Engineer: The target is an acylphosphatase from Macrococcus: MITEHIRVYGRVQGVGFRNATAKLASKFKVTGTVQNVDDFVEVFISGEYDEVKAFSDKVIKGPAPFSKVISYEIKEISFRDFKQFKQI

The starting minibinder is: SELASEEEFREYMRGFRQFMEQLIRELERGEPKESPEEIEEIFGKVEKELKNFSEEQRREFMEVYESYREIFEEKLEEYEKKKKKKKKR

Predicted starting complex, target first:
Amino acid sequence: MITEHIRVYGRVQGVGFRNATAKLASKFKVTGTVQNVDDFVEVFISGEYDEVKAFSDKVIKGPAPFSKVISYEIKEISFRDFKQFKQI
Amino acid sequence: SELASEEEFREYMRGFRQFMEQLIRELERGEPKESPEEIEEIFGKVEKELKNFSEEQRREFMEVYESYREIFEEKLEEYEKKKKKKKKR
């Protein structure tokens, strides 16, 4: 079990990014959060290594049809236990 | 494959409206984030995505799409005129 902390920058707010990320998460065995912060979207993803990596790879490609990720930061942090994947 | 659900259609429509409003505002400010080629690519993807909607959903989407395209083209023309004027000076 790992947790990834992701920040994505670009056309990522006000274009359905959070909602698309949360819907995409239902196809993976992951928990966490997605939130607008300042000018970026912050994502926490917890789960088994392969599930987290598969999901994060799709997140950084921009899960919403009108989003565009120009740059991103990914860090593995101490495992955090979330109940579900939520938009906040 | 399967046609989009009503919920999927509504979210796509919402996303499109939000994107077009941002794009238009950016043109008005003279700060577009996409090149003309990138914008045409996006519109091409939108047209391909319509295959996943019912005929009723497509008709509803097309009304919105055409309305925003008209506004966008007007704003793009205004932006290009200002850009040429500044570049010449």

How does it sit?

Analyst: All structures and binding effects here are computed, with no experimental measurements behind them. The binder's Tyr12, Phe16 and Phe19 on helix 1, and Ile42 and Val46 on helix 2, gather around Phe66 in a target loop. Arg11, on a target strand, meets the binder's Phe19, Gln22, Glu26 and Glu34. Binder Glu38 pairs with target Lys68, and binder Glu11 hydrogen-bonds to target Asn19.

Engineer: Binder Phe16 rests on target Phe66, and Glu38 on helix 2 has that salt bridge. Would F16E with E38D hurt how this binder sticks?

Analyst: Yes, it's predicted to hurt badly, and no reliable pose emerges. A charge in the greasy cluster is probably costly, and the shorter Asp may not reach the target's lysine, but the two effects can't be separated.

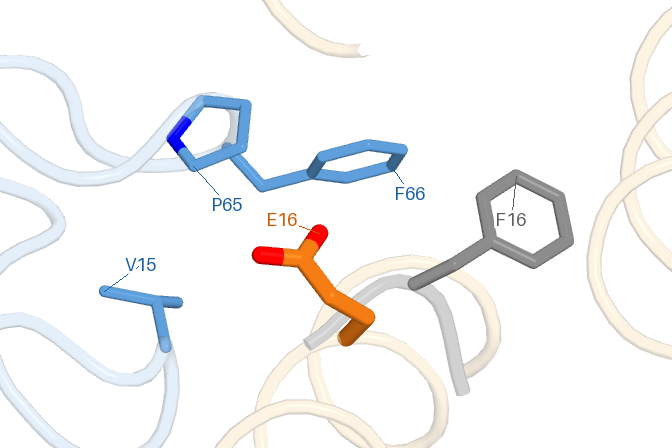
F16E beside target Val15, Pro65 and Phe66, with the old side chain gray, the new one orange and target residues blue. Dashes in these pictures mark polar contacts in a single prediction; a bond that most other predictions lack is treated as absent in the text.

Engineer: Binder Phe19 touches both Arg11 and Phe66 on the target. Does F19L help or hurt, paired with E38K at the salt bridge?

Analyst: It hurts sharply in the prediction, leaving the placement uncertain. Leucine lacks the ring's broad face, and the new lysine may repel target Lys68.

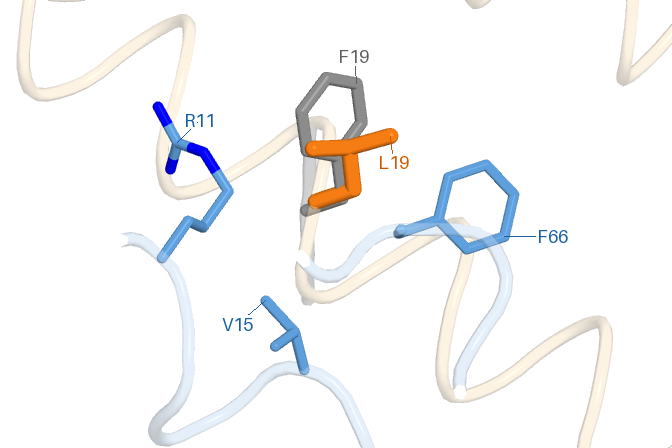
F19L laid onto the parent's pose, near target Arg11, Val15 and Phe66.

Engineer: On binder helix 1, Gly15 grazes target Phe66 and Leu23 grazes target Arg11. Is G15N with L23V harmful or helpful to the complex?

Analyst: Helpful, as modelled, so this mutant becomes the parent. Binder Asn15 lies against target Val15 and Phe66, while Val23 still only skims the arginine. Filling the space glycine leaves is a plausible reason, though neither substitution is tested alone.

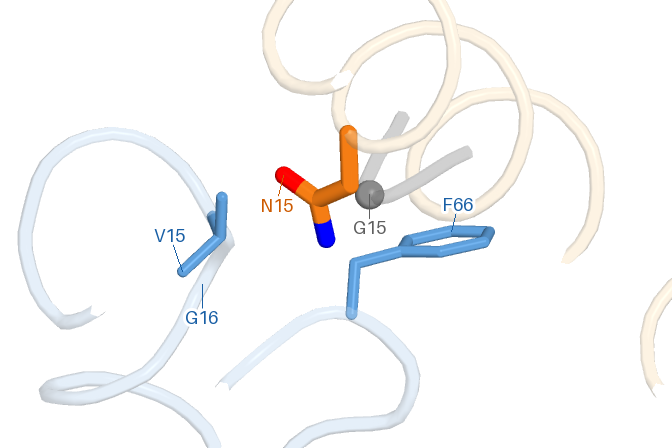
G15N with target Val15, Gly16 and Phe66.

Engineer: Binder Gln22 hydrogen-bonds to target Arg11 and the backbone of target Gln13. Would Q22E hurt?

Analyst: Yes, the predicted loss is large, with no dependable pose. Glutamate might seem a natural partner for arginine, but it cannot donate a hydrogen bond as the amide can. That may matter against the target backbone, and the extra charge may also crowd the binder's nearby acids.

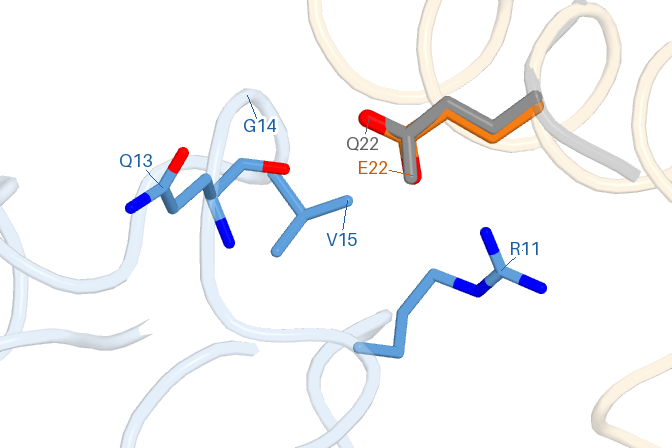
Q22E laid onto the parent's pose, near target Arg11, Gln13, Gly14 and Val15.

Engineer: Binder Phe19 spans target Arg11 and Phe66, and Glu34, in a binder loop, salt-bridges that arginine. Does F19D with E34F help or hurt?

Analyst: It's expected to hurt greatly, and the binder finds no convincing position. The mutant puts charge at a packing site and removes it from a salt bridge, so either could be responsible.

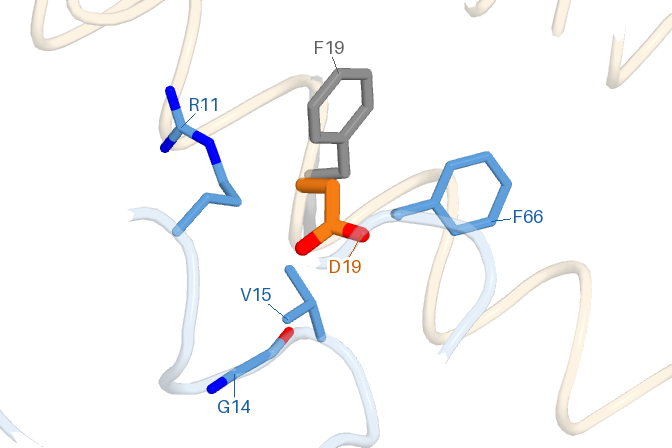
F19D laid onto the parent's pose, near target Arg11, Gly14, Val15 and Phe66.

Engineer: Lys33, in the same binder loop, only brushes target Gly10, Arg11 and Lys68. Is K33L harmful or helpful?

Analyst: Helpful, by prediction, and it carries forward. Leu33 nestles against target Arg11, Lys68 and Ile70. It probably gains by offering a nonpolar surface and removing a positive charge beside two others. The improvement comes even though binder Tyr12 leaves target Pro65, Gln22 loses its hydrogen bond to the arginine, and Glu38 loses its salt bridge.

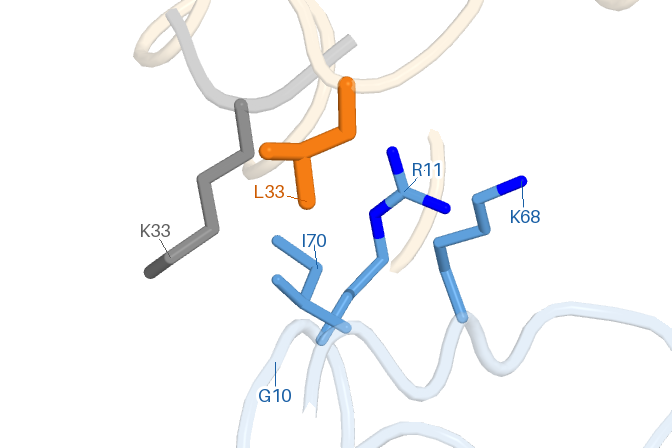
K33L among target Gly10, Arg11, Lys68 and Ile70.

Engineer: Now binder Phe19 and Leu33 both press on target Arg11, with Phe19 also on Phe66 and Leu33 on Lys68 and Ile70. Would F19A with L33A hurt?

Analyst: Yes, heavily, according to the prediction. Binder Ala19 keeps contact with target Phe66 but loses the arginine, and Ala33 hardly reaches its three neighbors. Two methyl groups seem too small to cover that strand surface.

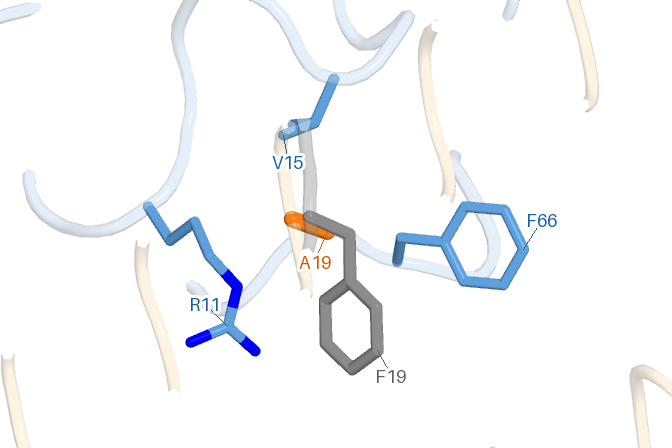
F19A with target Arg11, Val15 and Phe66.

Engineer: Gln18 on binder helix 1 now only skirts target Gly14 and Val15, while binder Glu34 still salt-bridges target Arg11. Does Q18N with E34S help or hurt?

Analyst: It's predicted to help, making this the new parent. Asn18 hydrogen-bonds to the backbone of target Gly14, and Ser34 to the arginine. Binder Leu33 also gains contact with target Gly10, and Glu38 regains its bridge to target Lys68. Shorter polar side chains may allow a closer fit, though neither can take the credit alone.

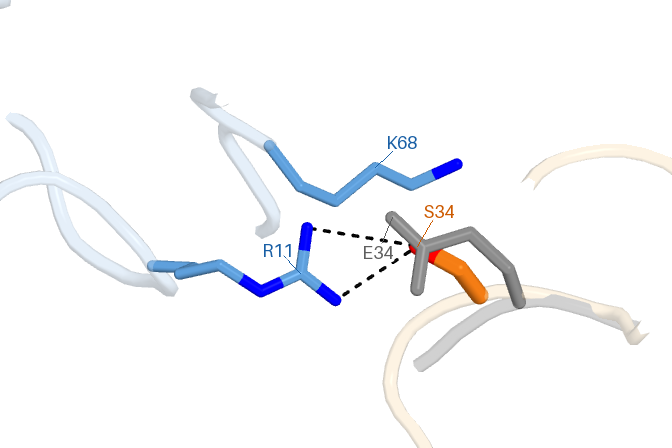
E34S with target Arg11 and Lys68.

Engineer: Take binder Phe19, between target Arg11 and Phe66, and Glu26 on helix 1, which salt-bridges the arginine. Is F19N with E26D harmful or helpful?

Analyst: Very harmful in the model, with no trustworthy pose. Asparagine gives up the aromatic surface, and aspartate keeps the charge but may fall short of its partner.

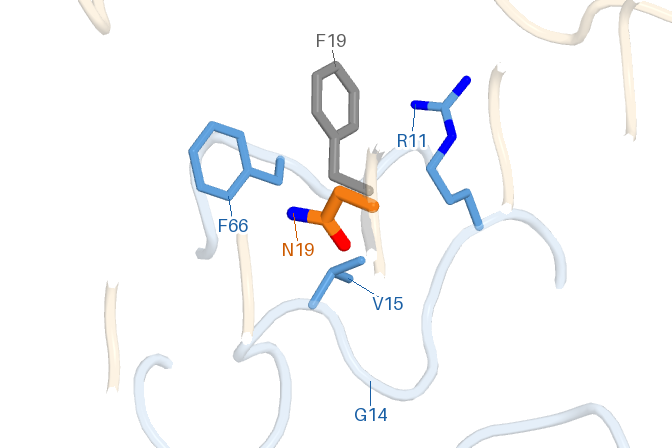
F19N laid onto the parent's pose, near target Arg11, Gly14, Val15 and Phe66.

Engineer: Glu70 and Glu73 on binder helix 3 make no lasting target contact. Would E70K with E73K hurt?

Analyst: No, likely no real effect, and the parent stays. The lysines don't engage the target either, which presumably explains why two charge reversals are tolerated.

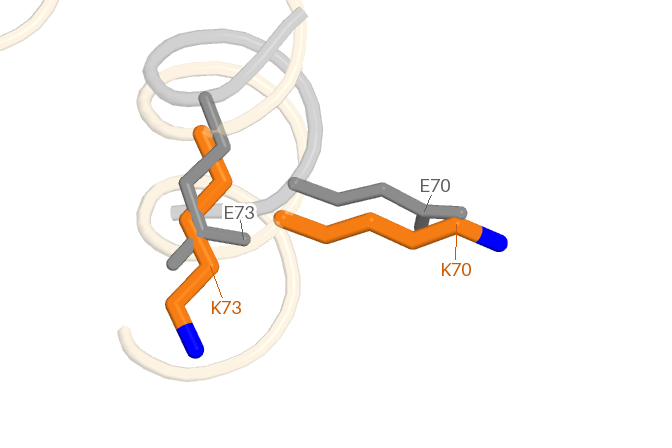
E70K and E73K, with no target residue close enough to draw.

Engineer: Binder Met13 on helix 1 and Ser67 on helix 3 have no stable target partners. Does M13L with S67K help or hurt?

Analyst: Neither, as computed. Both new residues stay off the interface, so even helix 1 appears to have some latitude away from its contact face.

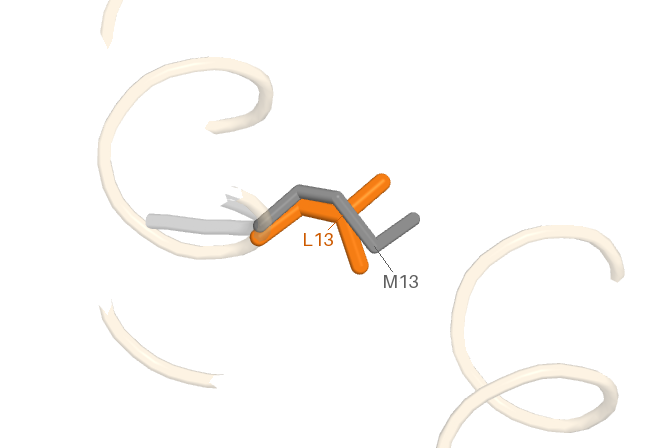
M13L, with no target residue near enough to show.

Engineer: Is N52K harmful or helpful? Asn52, on binder helix 2, has no consistent contact with the target.

Analyst: Neither; it's predicted to be roughly neutral. The lysine finds no target partner, so its charge probably matters little.

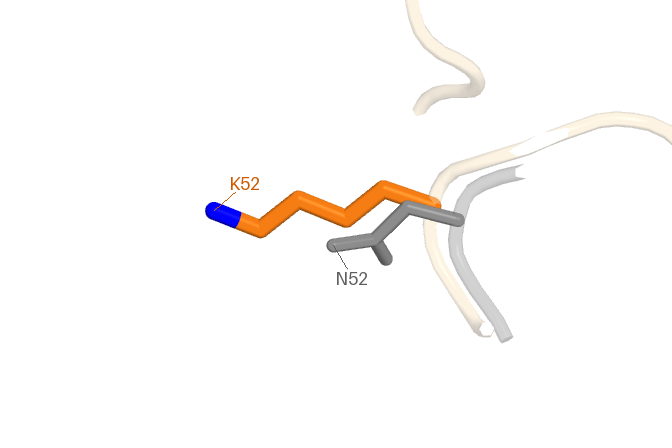
N52K, with no target residue within drawing range.

Engineer: Would Q57M with K83Y hurt? Both positions are on binder helix 3, without steady target contact.

Analyst: No, little change is expected. Methionine and tyrosine offer more nonpolar surface, but neither settles on the target.

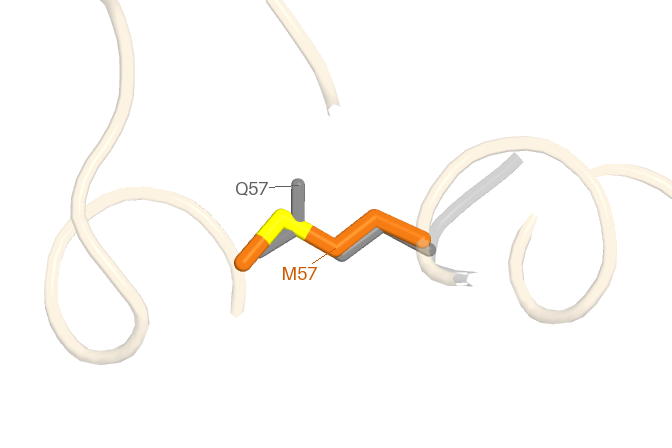
Q57M, with no target residue close enough to appear.

Engineer: Binder Asn15 lies on target Val15 and Phe66, and Val23 skims target Arg11. Does N15Q with V23Q help or hurt?

Analyst: It hurts a great deal in the prediction, and the pose becomes unreliable. Position 15 may have room for asparagine but not another methylene, or a polar residue at 23 may disturb the binder's own packing.

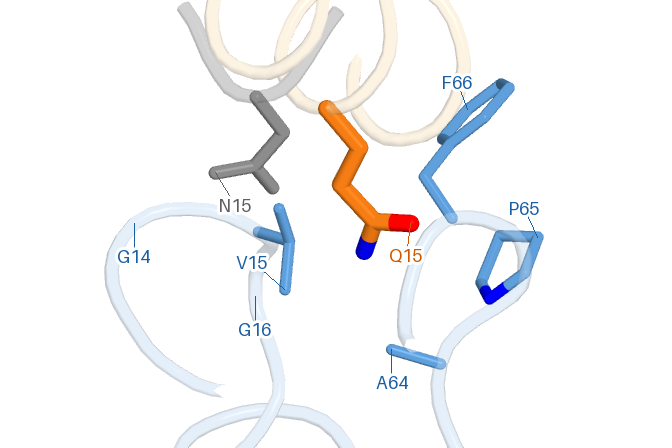
N15Q near target Gly14, Val15, Gly16, Ala64, Pro65 and Phe66.

Engineer: Binder Gln22 now rests on target Arg11 while bonding to the Gln13 backbone, and binder Glu26 holds its salt bridge. Is Q22E with E26Y harmful or helpful?

Analyst: Predicted to be severely harmful, with no settled pose. Q22E is damaging alone, so this says little about tyrosine. Removing the neighboring acid brings no rescue, which hints that losing the amide matters more than crowding charges.

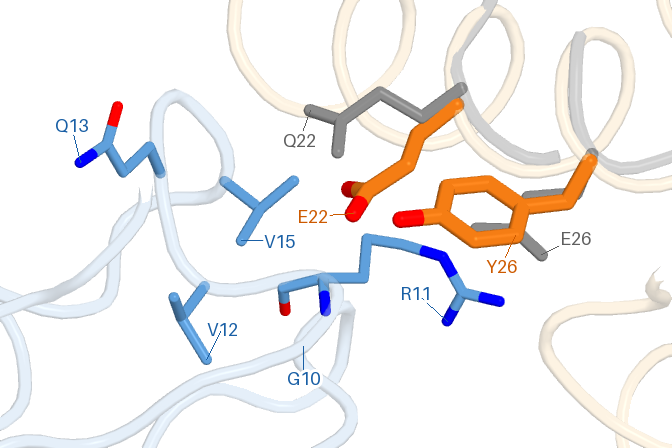
Q22E and E26Y laid onto the parent's pose, near target Gly10, Arg11, Val12, Gln13 and Val15.

Engineer: Binder Leu33 covers target Gly10, Arg11 and Ile70, and Phe19 still joins the arginine to target Phe66. Would F19L with L33H hurt?

Analyst: Yes, a steep drop is predicted, without a credible placement. Leucine may underfill the ring's space, and the more polar histidine may fit the strand patch poorly.

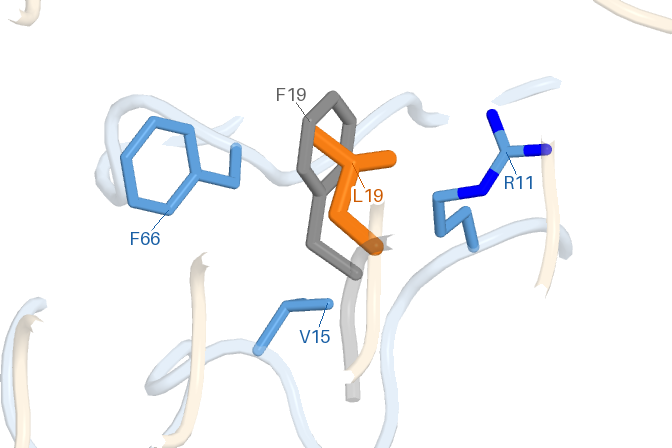
F19L with target Arg11, Val15 and Phe66.

Engineer: Binder Arg69 on helix 3 and Arg89 at the tail don't hold on to the target. Does R69K with R89Q help or hurt?

Analyst: Neither, in the model. The replacements make no lasting contact, so these arginines seem dispensable for the interface.

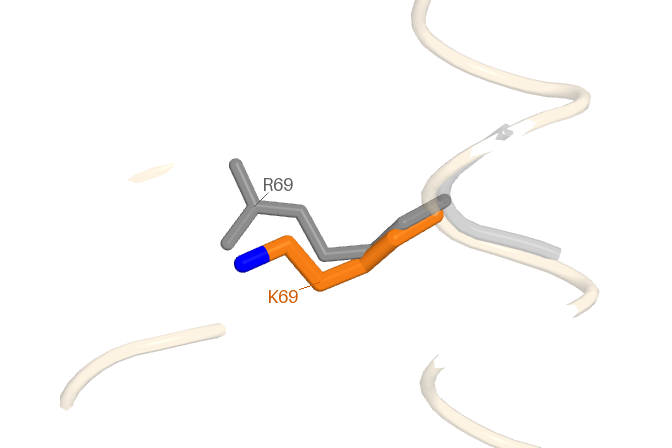
R69K, with no target residue near enough to draw.

Engineer: Leu3 in the binder's opening loop and Lys87 on helix 3 lack regular target contacts. Is L3Y with K87L harmful or helpful?

Analyst: Neither; the computed effect is about neutral. Both remain unengaged, leaving the parent in place.

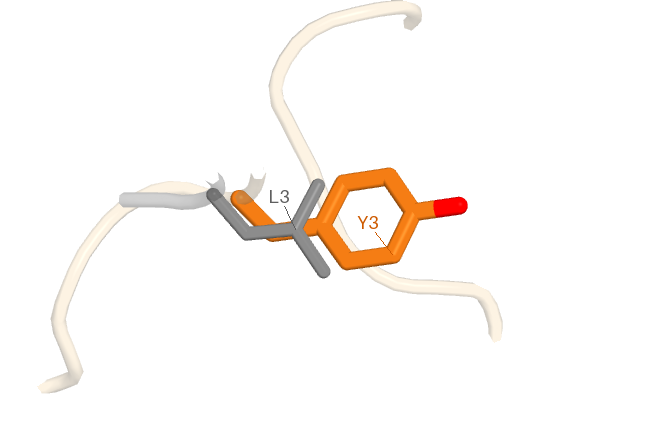
L3Y, with no target residue close enough to show.

Engineer: Which design comes out best overall?

Analyst: The one carrying G15N, Q18N, L23V, K33L and E34S. It is predicted to be far better than the start, with a confidently modelled interface: SELASEEEFREYMRNFRNFMEQVIRELERGEPLSSPEEIEEIFGKVEKELKNFSEEQRREFMEVYESYREIFEEKLEEYEKKKKKKKKR

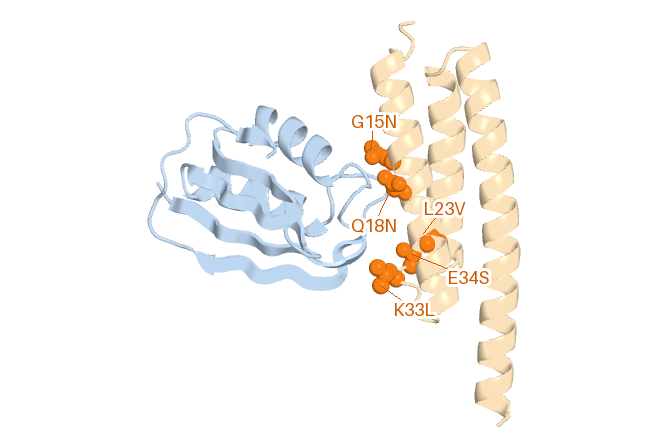
The whole final complex, with the target pale blue, the binder pale orange and side chains that differ from the start as orange spheres.

Engineer: So what does this target want from a binder?

Analyst: The predictions favor enclosing its Phe66 and Arg11. Around Phe66, the best binder keeps aromatic Tyr12, Phe16 and Phe19, aliphatic Ile42 and Val46, and compact Asn15. Phe19 reaches both target residues, and every mutant replacing it fares much worse, though always with a second substitution.

Around target Arg11, they favor a mixture on the binder: a neutral amide at 22, glutamate at 26, leucine at 33 and a small hydrogen-bonding serine at 34. Binder Gln22 and Asn18 also bond to the target's loop backbone, while Glu11 and Glu38 hold target Asn19 and Lys68.

The clearest lessons, from single substitutions, are to prefer leucine over lysine at binder position 33 and to avoid glutamate at 22. The paired mutants also argue against charges in the aromatic cluster, shrinking the packing residues, lengthening Asn15, and shortening or replacing the acids at 26 and 38. Substitutions away from the contact face, including all those tried on helix 3, offer little predicted gain or loss.